Our starting design is a 120-residue nanobody, and its target is a DUF3263 domain-containing protein from Rhodococcus, possibly just one domain of it.

Target sequence: MTVDDEMVDLALRWRQWNGAPEGEIFVHFGLRADEYYRRLSHAIEHDPRLTTDLRSDLRRLCRLRLAPPPRPHRTPTSHHE

Starting nanobody: QVQLVESGGGLVQPGGSLRLSCAASGFSIDGSSQSWVRQAPGEGFEWVSSISSYGTIRDGDSAKGRFTTSRDDAKNTLYLQMSNLQPEDTGVYYCATVEKVDPGRPKPSWGQGTQVTVSS

Backbone model:
Amino acid sequence: MTVDDEMVDLALRWRQWNGAPEGEIFVHFGLRADEYYRRLSHAIEHDPRLTTDLRSDLRRLCRLRLAPPPRPHRTPTSHHE
Amino acid sequence: QVQLVESGGGLVQPGGSLRLSCAASGFSIDGSSQSWVRQAPGEGFEWVSSISSYGTIRDGDSAKGRFTTSRDDAKNTLYLQMSNLQPEDTGVYYCATVEKVDPGRPKPSWGQGTQVTVSS
């Protein structure tokens, strides 16, 4: 098993929860979440174990996690990243 | 219940060696992933190494060439053999497990840590 295969496995395990938590990513790979999803976005394109539906789901997950954070709303408790 | 207990830390001179142990209970480490993580005083956590559920060992930059991670499935125990220790290796060393944890639990299981102090 390559490290790419293991990154895909983690994403599949957590897909019902919109991806693995940052702590899981760090403990397993030593990566920040953004770096993990960047590497995952490349790994899913070459993983022969993925069906068309699963690859499409993981692409969507990667796009969601790599998208810039939404701009904060003008509220009394606005928080940035 | 899942439990991880680290041991084997202590005071050692620069250039010295230690072997850390992480005894697991409530699950089998065979077929799961484990990691060593450390925290120096006043700093964040640093990933030291991991062993995957497939048995693949990955080392962080601080571990390469000096530390060896291994697992004894019969004893349900993870090891970190540290050599050529330096003062910057001082910190609390934790083991953690990720893949045998139910995804309904939002964070990995960690032990209490074992203190490593490298000082003259």

Nothing here has been tested at the bench: structures and binding outcomes alike are computed. Numbering is sequential along each chain, not by an antibody scheme.

The nanobody lays framework residues V37, F45, W47 and W110 against a target helix carrying F26 and V27. CDR1 hydrogen-bonds to the target's V27 backbone and H28. CDR2 meets the target's N-terminal region, where binder R58 forms a salt bridge with E6, while CDR3 reaches target W14, W17 and E24. Each candidate is compared with the parent, the best design so far.

## Candidate 1

We change S to D at position 52, Y to S at 54, V to I at 98 and E to Y at 99, and predicted affinity is lower. In the parent, the first pair contacts target E6 and the second target H28. The candidate has no reliable pose, so we can only suspect that an aspartate beside acidic E6 contributes.

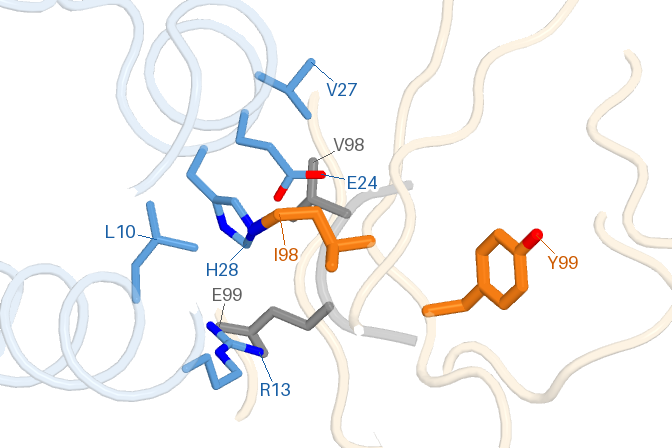
Substitutions at 98 and 99 near target E24, V27 and H28, with old side chains gray, new ones orange and target residues blue. Throughout, dashed lines are the polar contacts of just the one model drawn; only those that persist from model to model count as bonds in the text.

## Candidate 2

S to D at position 33 and S to T at 35 lower predicted affinity. These CDR1 serines hydrogen-bond to target H28 and the V27 backbone, respectively. The model cannot place this candidate confidently, leaving the cause open.

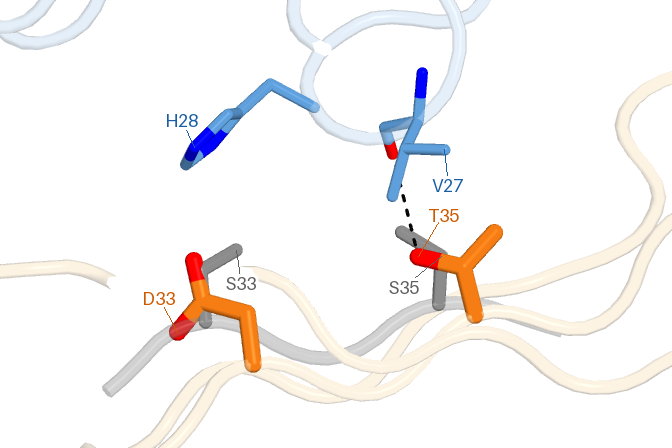
Substitutions at 33 and 35 beside target V27 and H28.

## Candidate 3

With A to W at position 96, predicted affinity is about the same. The tryptophan keeps alanine's contact with target V27 and adds a hydrogen bond to E24. But binder V98 and W110 lose their packing on V27, so gains and losses may cancel.

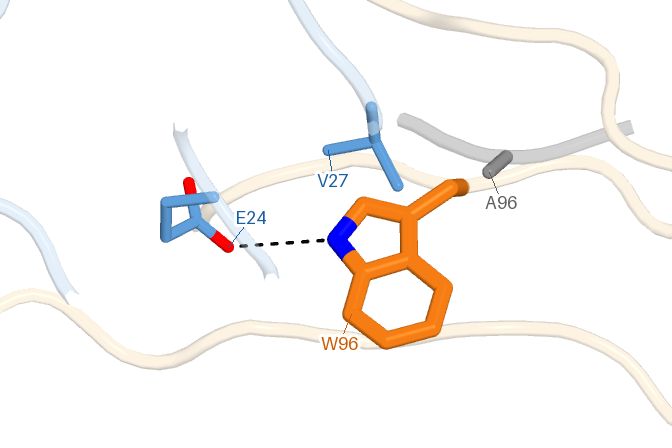
A to W at 96, with target E24 and V27.

## Candidate 4

S to M at position 35 gives lower predicted affinity. No dependable pose emerges. Methionine lacks the hydroxyl that bonds to the target's V27 backbone, and since threonine also appeared in a losing candidate, space here may be tight.

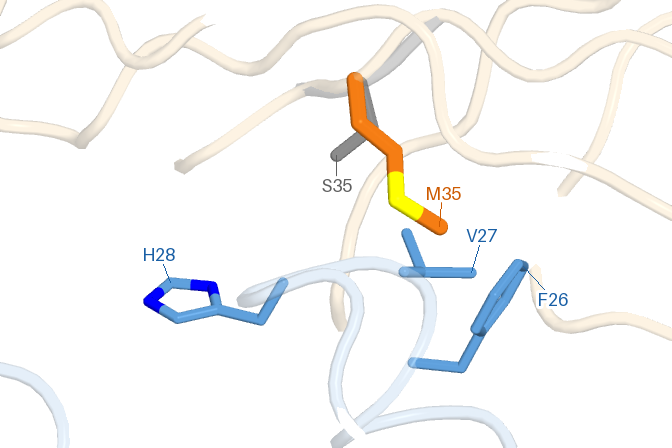
S to M at 35, overlaid on the parent's pose, near target F26, V27 and H28.

## Candidate 5

P to S at position 106 and P to V at 108 raise predicted affinity, giving us a new parent. The CDR3 prolines only grazed the target. Now the serine lies against target W14 and hydrogen-bonds to E24, while the valine covers G23 and V27. These contacts plausibly outweigh losses elsewhere, including binder S35's hydrogen bond.

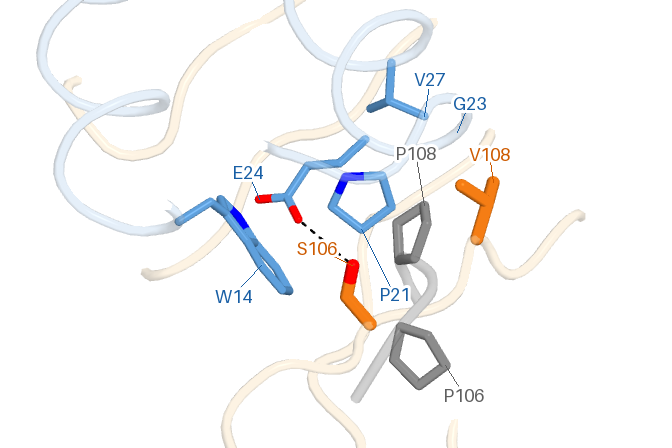
Substitutions at 106 and 108 among target W14, P21, G23, E24 and V27.

## Candidate 6

For S to T at position 33, predicted affinity is higher, and we carry it forward. Threonine preserves the hydrogen bond to target H28 and adds packing against V27 and H28, probably through its extra methyl group.

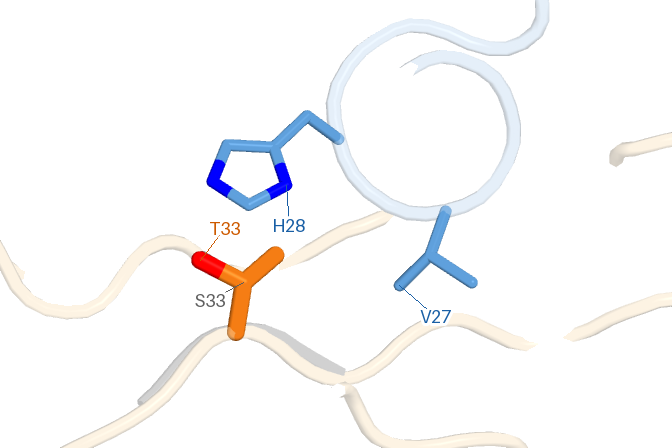
S to T at 33, beside target V27 and H28.

## Candidate 7

Predicted affinity drops with T to I at position 33 and G to N at 104. Isoleucine retains the packing but cannot hydrogen-bond to target H28. Asparagine gains contact with target W17, which glycine merely brushed. The missing hydroxyl is a likely cost, though the substitutions are not separated.

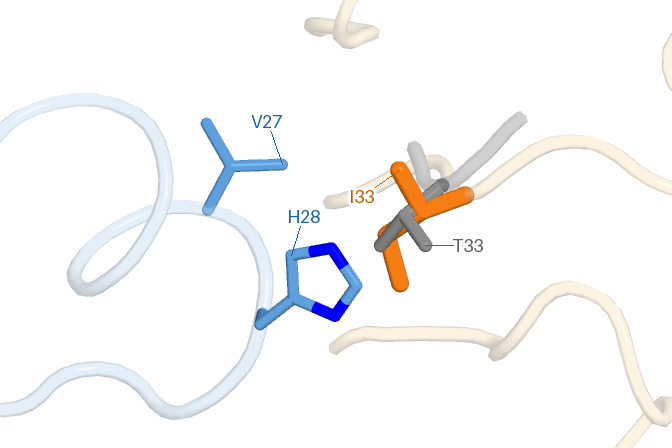
T to I at 33, with target V27 and H28.

## Candidate 8

A to M at position 96 and V to N at 98 make predicted affinity far lower. Methionine reaches target F26, and asparagine hydrogen-bonds to E24. However, position 98 and binder S35 both stop packing on target V27, and binder W47 loses its bond to the F26 backbone. A polar contact seems poor compensation for uncovering that valine.

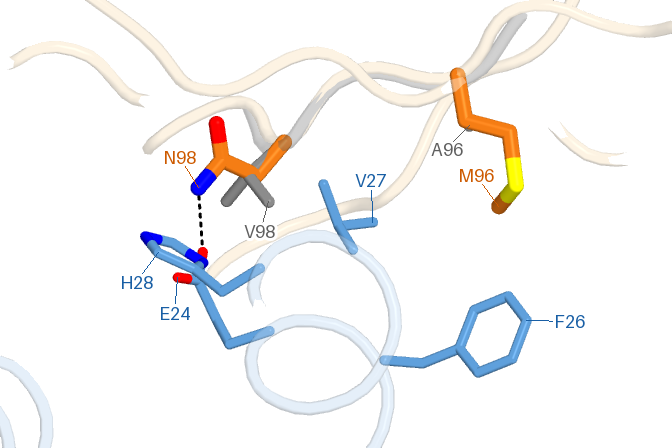
Substitutions at 96 and 98 near target E24, F26, V27 and H28.

## Candidate 9

Y to R at position 54 leaves predicted affinity essentially unchanged. Both side chains rest against target M1. The hydrogen bond that tyrosine now makes to target R13 disappears, apparently at little cost.

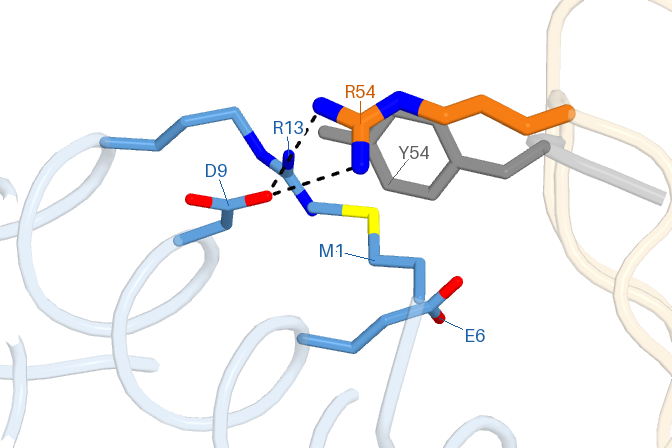
Y to R at 54, with target M1, E6, D9 and R13.

## Candidate 10

S to N at position 52 and T to I at 56 bring higher predicted affinity, and both stay. Asparagine reaches target E6, which serine by now scarcely touches, taking over threonine's role as a hydrogen-bond partner. Isoleucine meets target M1. This division of labor appears to suit an acid beside a hydrophobic side chain.

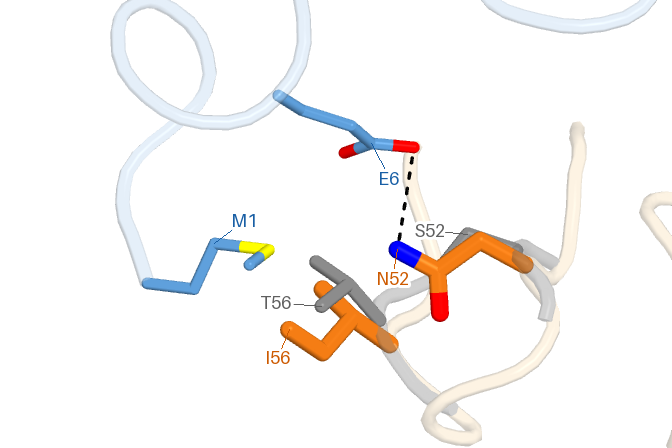
Substitutions at 52 and 56 beside target M1 and E6.

## Candidate 11

With G to D at position 104 and S to Q at 106, predicted affinity falls. Aspartate makes only glancing contact with target W17. Glutamine gives up serine's packing on target W14 and its bond to E24, perhaps because it is too long.

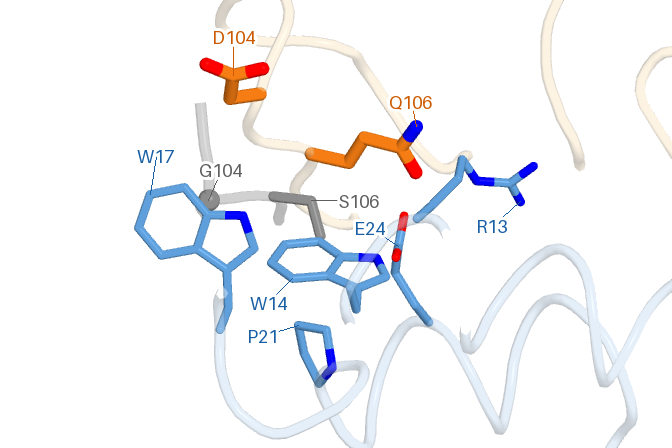
Substitutions at 104 and 106 near target R13, W14, W17, P21 and E24.

## Candidate 12

We change I to L at position 29, E to V at 99, K to I at 100 and R to A at 105, and predicted affinity is higher. This becomes the parent. Position 105 only skims target W14, and the others make no lasting contact before or after, so contacts do not explain the gain.

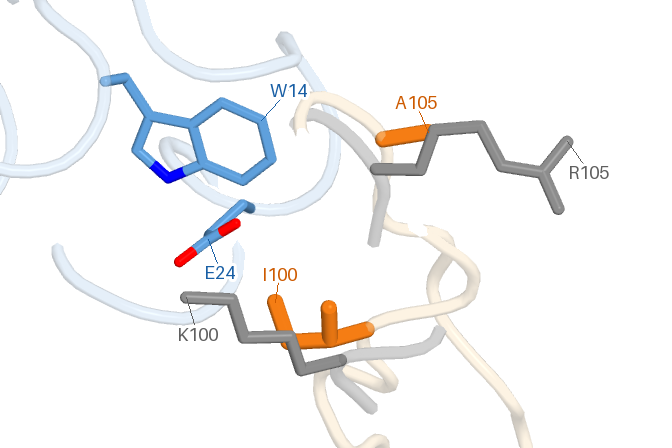
Substitutions at 100 and 105, with target W14 and E24.

## Candidate 13

Q to S at position 34 and A to R at 105 leave predicted affinity about level. Old and new residues alike just graze target V27 and W14, respectively. Restoring arginine suggests that its removal did not drive the previous gain.

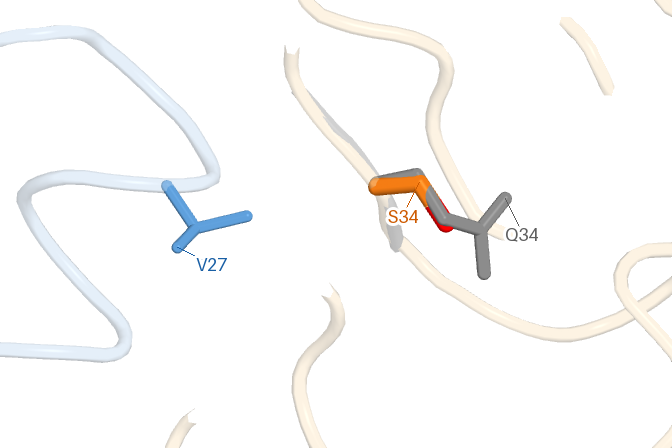
Q to S at 34, near target V27.

## Candidate 14

Q to S at position 34, alone, makes no real difference to predicted affinity. Neither side chain engages target V27 appreciably, so the previous result probably hides no opposing effects.

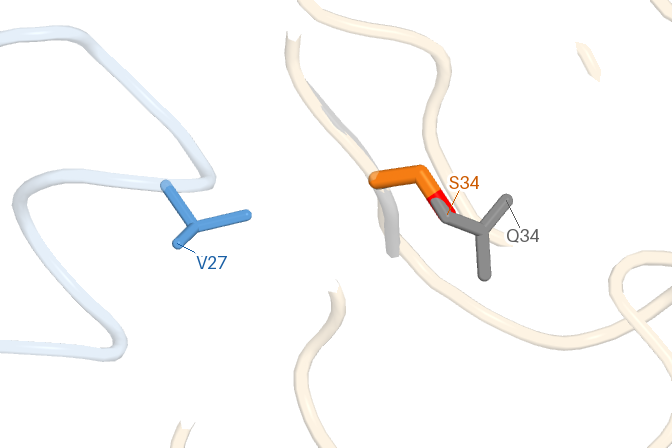
The lone Q to S substitution at 34, with target V27.

## Candidate 15

Predicted affinity is much lower with A to Y at position 105 and S to Y at 106. The first tyrosine reaches H80 in the target's tail. The second keeps contact with target W14 but loses the bond to E24, and binder W47 loses its bond to the target's F26 backbone. The bulky rings may unsettle the fit.

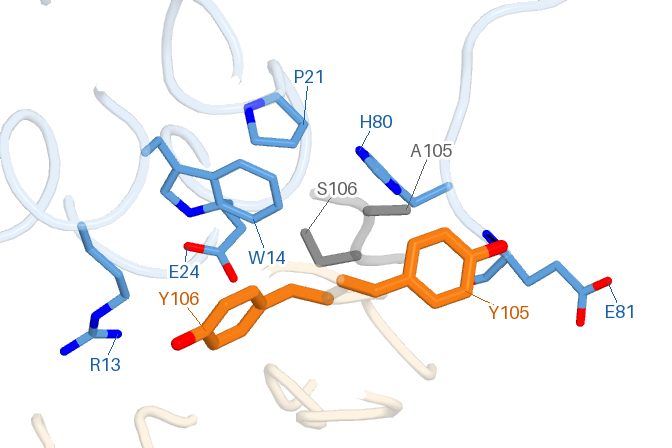
Tyrosines at 105 and 106, with target R13, W14, P21, E24, H80 and E81.

## Candidate 16

R to G at position 58 and G to N at 104 lower predicted affinity sharply. Arginine forms the salt bridge with target E6, bonds to the M1 and T2 backbone, and lies against V3. Glycine does none of this, which probably dominates, although asparagine, again touching target W17, may share the cost.

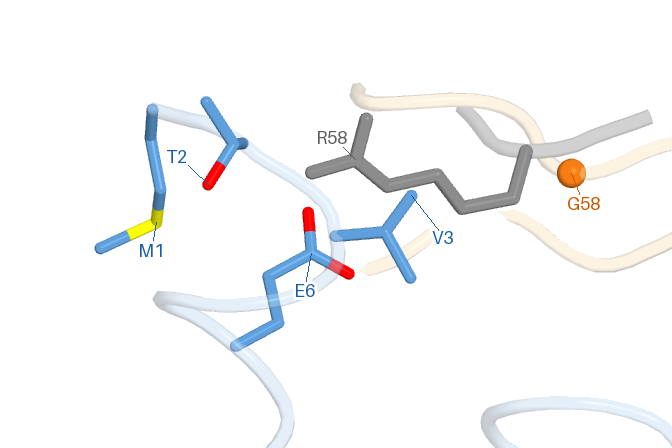
R to G at 58, with target M1, T2, V3 and E6.

## Candidate 17

After G to L at position 31 and A to S at 105, predicted affinity is much as before. Position 31 still makes no stable contact and 105 only brushes target W14, so the parent stands.

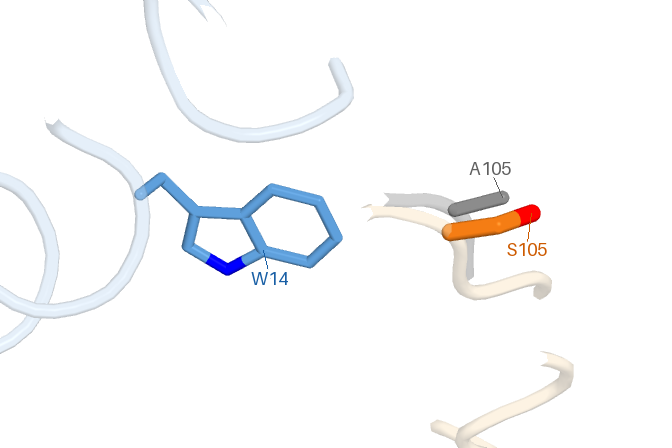
A to S at 105, near target W14.

## What the predictions favor

The best design is candidate 12, which also carries the substitutions from candidates 5, 6 and 10. Its predicted affinity is far higher than the starting design's, and its interface is modelled with confidence.

Final nanobody: QVQLVESGGGLVQPGGSLRLSCAASGFSLDGSTQSWVRQAPGEGFEWVSSINSYGIIRDGDSAKGRFTTSRDDAKNTLYLQMSNLQPEDTGVYYCATVVIVDPGASKVSWGQGTQVTVSS

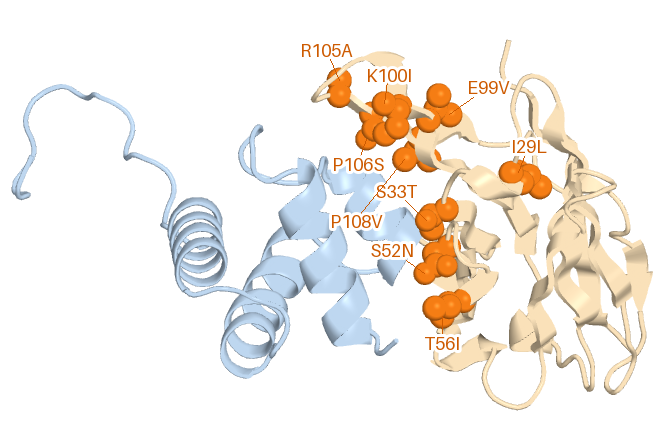
The final complex, target pale blue and binder pale orange, with side chains that differ from the start as orange spheres.

The predictions favor hydrophobic cover for the target's F26 and V27, supplied by binder V37, W47, V98 and V108. Nearby they favor small hydroxyl-bearing residues: threonine at 33 for target H28, serine at 35 against V27, and serine at 106 for W14 and E24. At the target's N-terminus, they favor arginine at 58 and asparagine at 52 facing E6, with isoleucine at 56 against M1.

They argue against enlarging 35 and, less directly because those substitutions came in groups, against enlarging 106, dropping the hydroxyl at 33, making 98 polar or removing arginine 58. Positions 31, 34, 54 and 105 look more tolerant, but contact with the target's V27 and hydrogen bonds to its E6, E24 and H28 appear worth preserving.